# Tuning an antibody Fv against an Hpt domain-containing protein

The starting design is an antibody Fv that sits against a mostly helical face of an Hpt domain-containing protein from Spongiibacter tropicus.

Target sequence: MPKPPTTDVKAELKKLQDSYIEKLPTLGKQIQTSWQQYQQTPDKKSLDKLYRQIHAIAGTSAVLAITGVSDIALRMEQLLCRRCTPNRLNPEEHASLNGSLEHFFALIEEERFEVGSIFH

Starting design: VH: DVQLVESGGGLVQPGGSLRLSCTVSGIRVSKIDVTWVRQAPGKGLEYIGYIGYDGSTYYADSVKGRFTISKDTSKNTVYLQMNSLRAEDTAVYYCARLERFPWIGMLWGQGTLVTVSS VL: DIQMTQSPSTLSASVGDRVTITCQSSQNVYNNNYLSWYQQKPGKAPKLLIYWASNLKSGVPSRFSGSGSGTEFTLTISSLQPDDFATYYCAGRYSDPLITFGQGTKLEIK

In silico complex, binder last:
Amino acid sequence: MPKPPTTDVKAELKKLQDSYIEKLPTLGKQIQTSWQQYQQTPDKKSLDKLYRQIHAIAGTSAVLAITGVSDIALRMEQLLCRRCTPNRLNPEEHASLNGSLEHFFALIEEERFEVGSIFH
Amino acid sequence: DVQLVESGGGLVQPGGSLRLSCTVSGIRVSKIDVTWVRQAPGKGLEYIGYIGYDGSTYYADSVKGRFTISKDTSKNTVYLQMNSLRAEDTAVYYCARLERFPWIGMLWGQGTLVTVSS
Amino acid sequence: DIQMTQSPSTLSASVGDRVTITCQSSQNVYNNNYLSWYQQKPGKAPKLLIYWASNLKSGVPSRFSGSGSGTEFTLTISSLQPDDFATYYCAGRYSDPLITFGQGTKLEIK
Repeated sequence: MPKPPTTDVKAELKKLQDSYIEKLPTLGKQIQTSWQQYQQTPDKKSLDKLYRQIHAIAGTSAVLAITGVSDIALRMEQLLCRRCTPNRLNPEEHASLNGSLEHFFALIEEERFEVGSIFH
Repeated sequence: DVQLVESGGGLVQPGGSLRLSCTVSGIRVSKIDVTWVRQAPGKGLEYIGYIGYDGSTYYADSVKGRFTISKDTSKNTVYLQMNSLRAEDTAVYYCARLERFPWIGMLWGQGTLVTVSS
Repeated sequence: DIQMTQSPSTLSASVGDRVTITCQSSQNVYNNNYLSWYQQKPGKAPKLLIYWASNLKSGVPSRFSGSGSGTEFTLTISSLQPDDFATYYCAGRYSDPLITFGQGTKLEIK
């Protein structure tokens, strides 16, 4: 039975947003680990793992209207999709991703989540 | 932008007390970890202690029992209360934001000078 | 308790030189890589250069690099510039929230 947006539906969606925000520090730590692993041993496997983790955050945060997080995650995802070298970031790509990751980690630490409405 | 500004430094006699302030702007003090680091003239950096976003505190052995770190969320300020001051406490005192996750480093204030002398 | 020994204490070098500074910790830093490097000029607060042992802080010139793991770490400047004459500190974080600084390396013009 489809429900129109109501107080109960909005409360449930708020719970999903809050639950995901609560997970962001753990997900960020996983990304930190994958970024360090890639930098120590640059190869396709480690870079693809990092991509998949960023892709998941980009998708989920967008669906949950956590726009501060989804905006930066989408930027990082697009960089990783369009990289020039399949096994390795070039110096410009590496610097760009590093800066974006610093921004992403700062958002998590400072709890600067721009949260929008899922219903328009 | 986040900024930290130290104040309250000055000249104090041995055995005296002084309270330093670290006023934070650009973010609520309840969301960050703040550390105190000092540097004696011509010397290196010495970690003094910190106050976590959750209110937990830690102190280096050199100041434990004499110094107390606290915060006042209504003034968005962290305090360093220094008691039983000694000549070796003479230093520039910095407050710094310690980035809790992931640990990337510290954003430093400009420092305030404390001189302990008769 | 925890000691961070930085060497050398003073280093004289010319513009264009490659310089290295080392830090040795009496215990493993957290995650074997929670070590940072700072540059300090007189009258100024320290500036972060490197974190996680080898990760270059955004905006820092690429001639700076860090390496090492566990207890031994190195800061390298590949081609020294006039702006690089300063004092350098390493800082390690351990299993508790305390931070231990190296005693510093003053990099002077030869």

Numbering is sequential along each chain. Binder residues carry VH or VL, and unprefixed residues belong to the target. All structures and binding outcomes here are predictions, with no affinity measurements behind them.

In CDR-H3, VH F101 lies against P25, G28, K29 and I108, while VH P102 touches Q32 and F105. VH R97 forms a salt bridge with E110, part of an acidic stretch from E109 to E111. CDR-L2 and its neighbouring framework cover Q32, W35, Q36, Q39, N98 and E102. Each candidate is built from and compared with the best design so far, called the reference.

## Candidate 1

With VL K57H, predicted binding is weaker. The CDR-L2 lysine forms a salt bridge with E102, whereas the histidine variant cannot be placed reliably. Histidine is shorter and mostly neutral, so it probably pairs less well with glutamate.

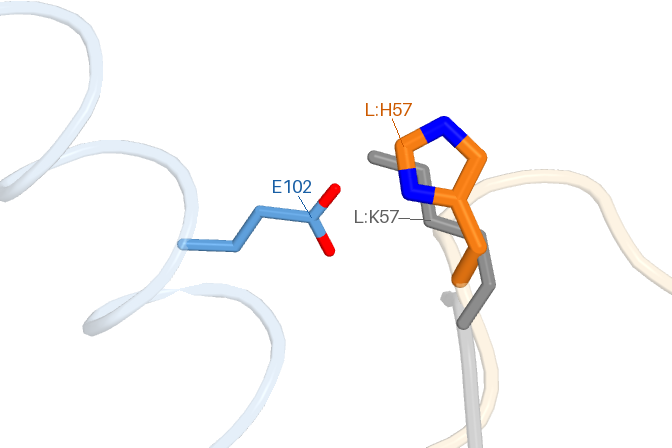
VL K57H beside E102, with the old side chain gray, the new one orange and the target blue. These views use one predicted model apiece and draw its polar contacts as dashes; the discussion ignores those that don't recur across predictions.

## Candidate 2

VH P102A is predicted to boost binding greatly. Alanine keeps the contact with F105 and makes a backbone hydrogen bond to Q32, while VH F101 gains one to K29. Removing the proline ring may let the CDR-H3 backbone settle more favorably. This becomes the reference.

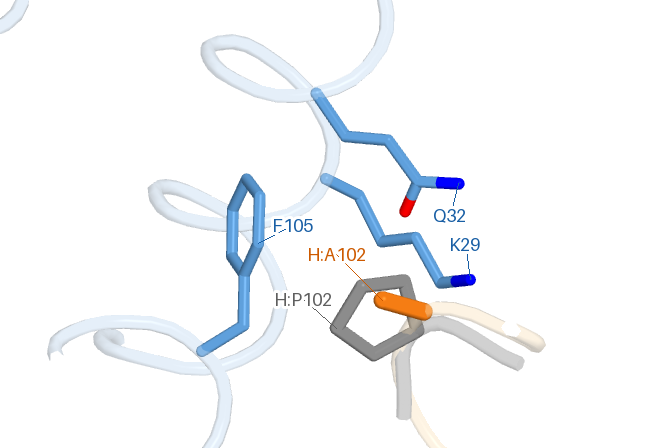
VH P102A with K29, Q32 and F105.

## Candidate 3

When VH E99D and VH F101L are combined, predicted affinity decreases sharply. In the reference, VH E99 sits near the like-charged E109, and VH F101 spans P25, G28, K29, F105, I108 and E109. No dependable pose emerges. Aspartate retains the negative charge and leucine gives up the aromatic ring, but their effects cannot be separated.

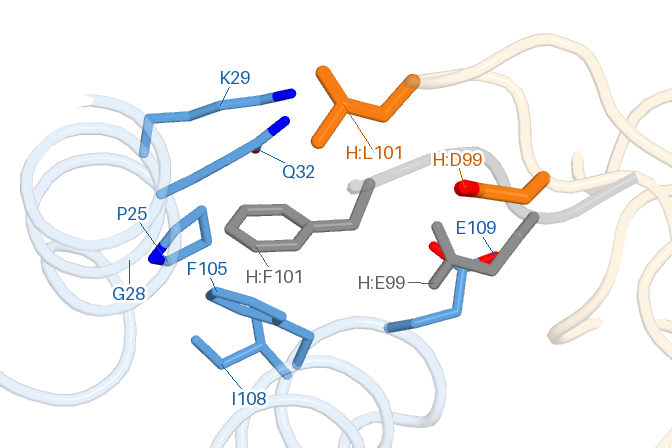
VH E99D and VH F101L overlaid on the reference pose, near P25, F105 and E109.

## Candidate 4

VH F101L with VH A102L is predicted to diminish binding. VH L101 retains only E109 from the phenylalanine's broad footprint. VH L102 touches K29 and F105, and its backbone bonds to E109 instead of Q32. These contacts, and a new backbone bond from VL W52 to Q36, apparently fail to compensate.

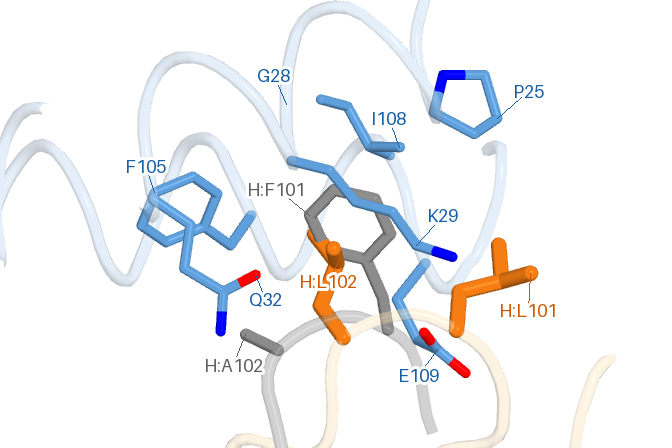
VH F101L and VH A102L with K29, Q32, F105 and E109.

## Candidate 5

Predicted binding is stronger with VH V29S and VH K31R, both in CDR-H1. Neither residue at VH position 29 steadily touches the target. VH R31 preserves the salt bridge to E111 and VH R28 gains one, although VH I27 and VH R97 lose E110. Better engagement of E111 may explain the gain. Both changes enter the reference.

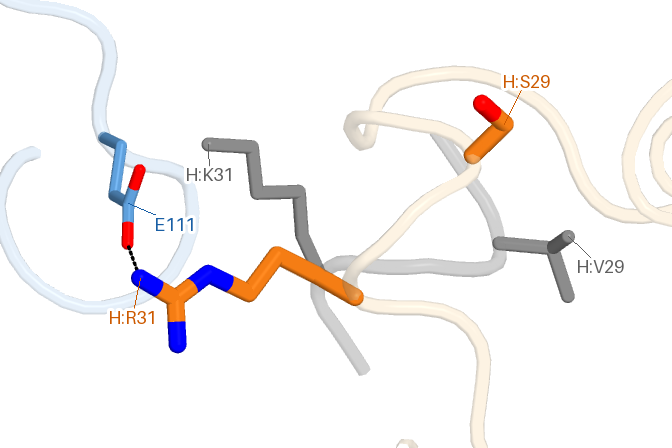
VH V29S and VH K31R with E111.

## Candidate 6

Together, VH R28P, VH R31I and VL Y34L make predicted binding much weaker. The reference arginines pair with E111, and VL Y34 in CDR-L1 hydrogen-bonds to Q32. The nonpolar replacements cannot supply those side-chain bonds, a plausible cause, though the candidate's placement is uncertain.

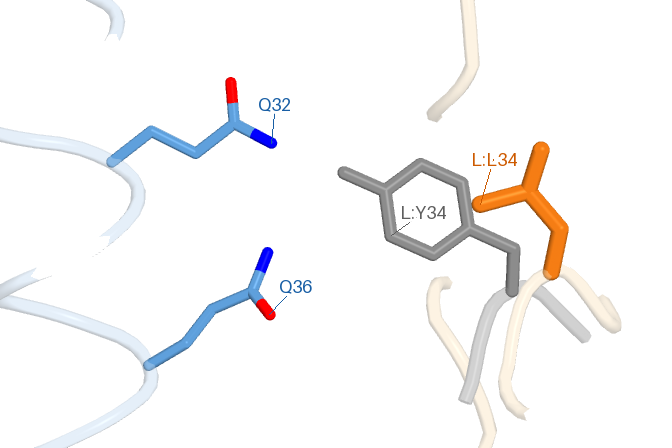
VL Y34L overlaid on the reference pose, near Q32 and Q36.

## Candidate 7

With VH R28N and VH F101R, predicted affinity decreases steeply, and no reliable complex results. Asparagine lacks the charge that pairs with E111, while arginine brings charge to a position that meets P25, F105, I108 and the positive K29. Either could be costly.

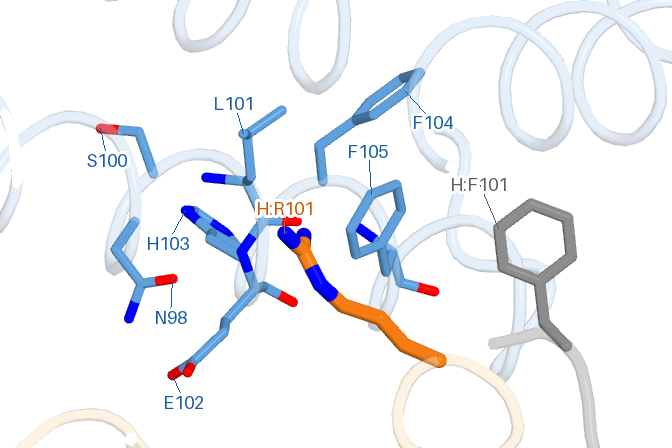
VH F101R overlaid on the reference pose, with N98, E102 and F105.

## Candidate 8

VL Y51N plus VL K57M is predicted to diminish binding greatly. The framework tyrosine hydrogen-bonds to E102, and the lysine forms a salt bridge with it. The new pose is unresolved, but a short asparagine and an uncharged methionine probably serve this glutamate poorly.

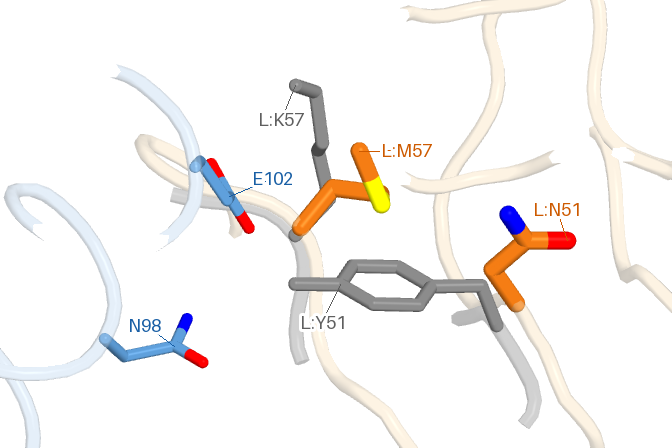
VL Y51N and VL K57M overlaid on the reference pose, near N98 and E102.

## Candidate 9

Predicted binding is much weaker with VH F101L and VL S58A. Leucine touches the same residues as phenylalanine but loses the backbone hydrogen bond to K29. Alanine keeps serine's backbone bond to E102. Such small differences do not explain so large a drop.

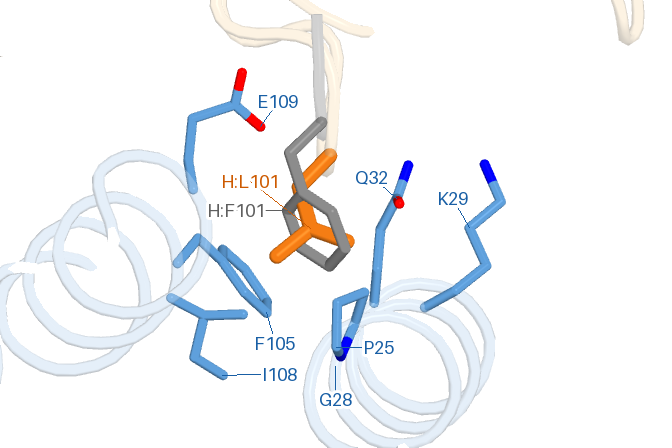
VH F101L with P25, K29, F105, I108 and E109.

## Candidate 10

With VH R31V, VH A102Y and VL L56N, predicted affinity increases. Where the reference alanine touches only F105, VH Y102 spreads across P25, G28, K29, F105, I108 and E109. Its side chain hydrogen-bonds to the P25 backbone, and its own backbone bonds to E109. A ring tipped with a hydroxyl seems well suited to this partly nonpolar surface, although VH F101 loses G28.

VH V31 exchanges the E111 salt bridge for packing against E110 and E111, while VH R100 gains a bridge to E111. VH R97 switches from E109 to E110, which VH I27 regains and VH V2 leaves. VL N56 keeps the backbone bond to N98. No change can be credited alone, and all three enter the reference.

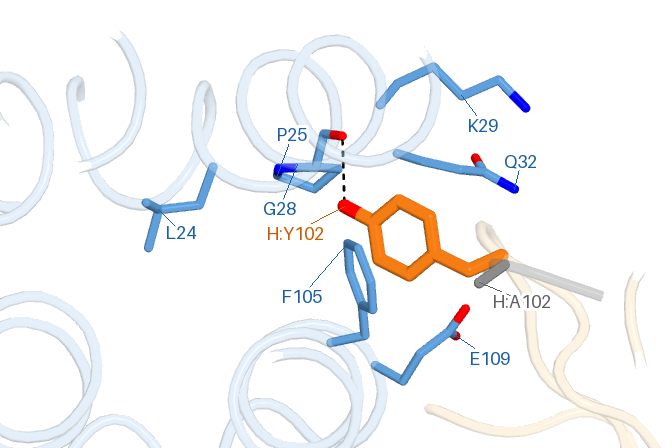
VH A102Y with P25, G28, K29, F105 and E109.

## Candidate 11

VH Y102H, VH I104G and VL S58H are predicted to diminish binding severely, leaving no trustworthy pose. The smaller VH H102 may not span the tyrosine's patch, and glycine removes a side chain resting on F105. VL S58 bonds to E102 through its backbone, so that change is harder to interpret.

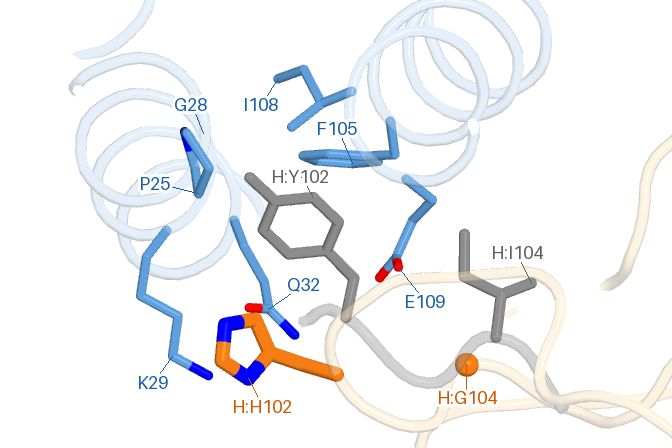
VH Y102H and VH I104G overlaid on the reference pose, near P25, F105 and E109.

## Candidate 12

Predicted affinity decreases sharply with VH I27L and VH F101I. In the reference, VH I27 touches E110, and VH F101 meets P25, I108 and E109. Both replacements remain hydrophobic, suggesting that shape matters, but the new contacts cannot be assigned.

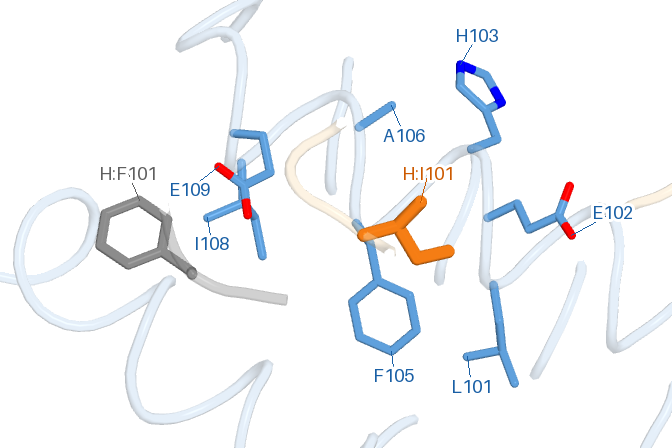
VH F101I overlaid on the reference pose, with F105, I108 and E109.

## Candidate 13

VH R97K, VH F101W and VH I104R leave predicted binding essentially unchanged. VH K97 loses the E110 salt bridge. VH W101 keeps P25 and E109, loses I108 and adds a backbone bond to K29. VH R104 still lies against F105 and also hydrogen-bonds to the E102 backbone. With further contacts from VH V2, VH R28 and VH Y102, gains may offset losses. The reference stays as it is.

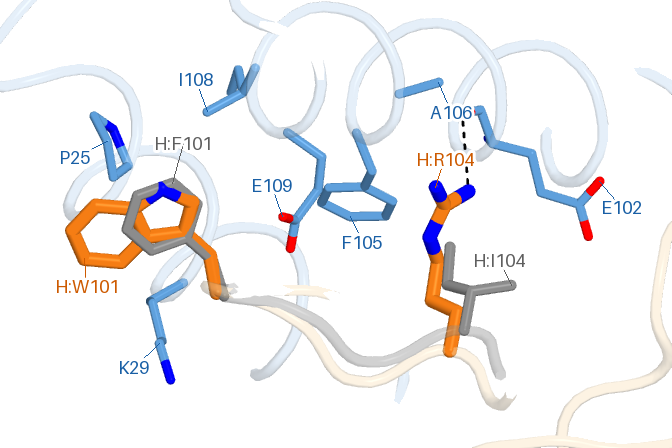
VH F101W and VH I104R with P25, K29, E102, F105 and E109.

## Candidate 14

VH F101Y alone makes predicted binding much weaker. It adds only a hydroxyl to the ring that meets P25, I108 and E109. That group may be hard to accommodate without a polar partner, but with no credible pose the cause remains uncertain.

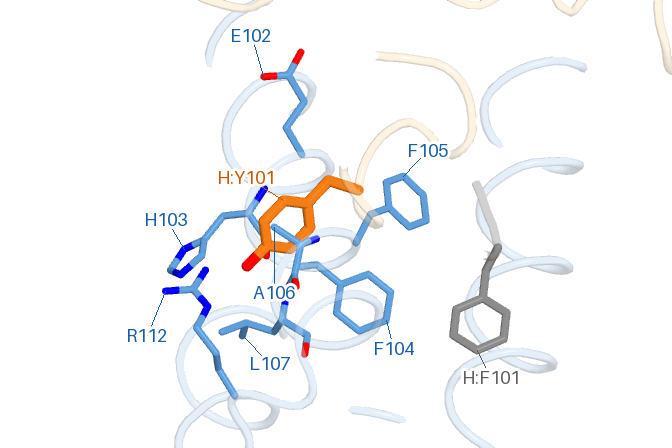
VH F101Y overlaid on the reference pose, with E102, F105 and A106.

## Candidate 15

With VH W103R, VH I104V and VL N55L, predicted affinity decreases greatly. In the reference, VH W103 only grazes E109, VH I104 meets F105, and VL N55 hydrogen-bonds to Q39 and N98. Leucine's side chain cannot make those bonds, and replacing tryptophan could reshape CDR-H3. The placement is too uncertain to distinguish these explanations.

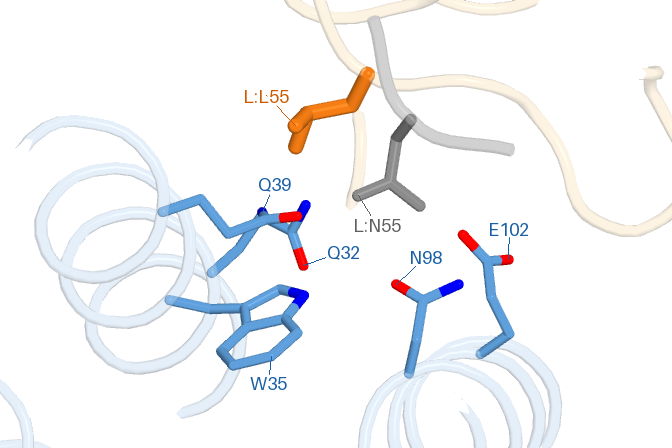
VL N55L with W35, Q39 and N98.

## Candidate 16

Predicted binding is far weaker with VH E99K and VH Y102L. Lysine removes the like-charge pairing with E109 and forms a salt bridge to E110. Leucine, however, keeps none of the tyrosine's contacts steadily, and VH F101 loses its backbone bond to E109. These losses probably outweigh the better charge match and new contacts from VH R28 and VL W52.

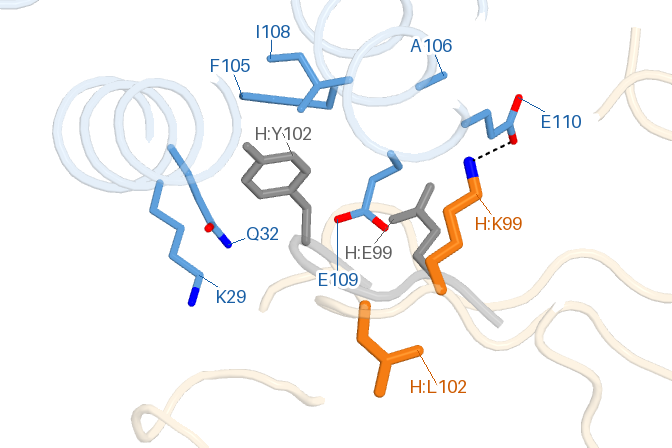
VH E99K and VH Y102L with K29, F105, E109 and E110.

## The final design and what the target favors

Candidate 10 is the best overall, with a confidently modelled interface and much stronger predicted binding than the start. Its net changes are VH V29S, VH K31V, VH P102Y and VL L56N.

Final design: VH: DVQLVESGGGLVQPGGSLRLSCTVSGIRSSVIDVTWVRQAPGKGLEYIGYIGYDGSTYYADSVKGRFTISKDTSKNTVYLQMNSLRAEDTAVYYCARLERFYWIGMLWGQGTLVTVSS VL: DIQMTQSPSTLSASVGDRVTITCQSSQNVYNNNYLSWYQQKPGKAPKLLIYWASNNKSGVPSRFSGSGSGTEFTLTISSLQPDDFATYYCAGRYSDPLITFGQGTKLEIK

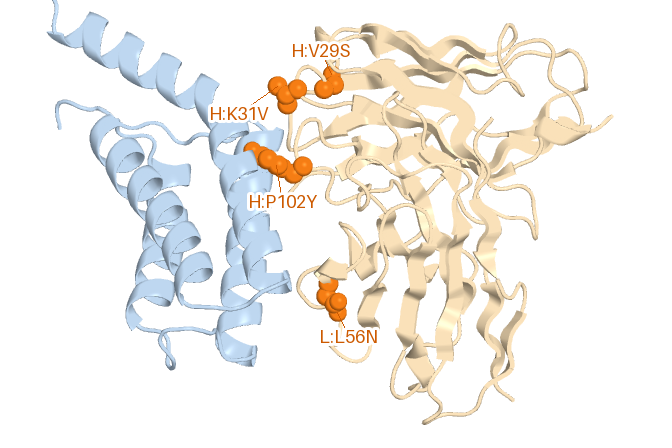
The final complex, with the target pale blue, the binder pale orange and side chains that differ from the start as orange spheres.

The predictions favor an aromatic CDR-H3 over the patch around P25, F105 and I108, with phenylalanine at VH 101, tyrosine at VH 102 and a side chain at VH 104 long enough to reach F105. At VH 102, even alanine is preferred to proline. Tryptophan at VH 101 is tolerated in one combination.

Around this core, they favor arginines at VH 28, VH 97 and VH 100 facing E110 and E111, while VH 31 need not be charged. VL Y51 and VL K57 offer E102 a hydroxyl and a positive charge, and VL N55 offers an amide to Q39 and N98.

The clearest changes to avoid are VH F101Y and VL K57H, each tested alone. The predictions also disfavor aliphatic residues or arginine at VH 101, leucine or histidine at VH 102, and nonpolar replacements for the VL side chains that bond to the target, although that evidence comes only from combined changes.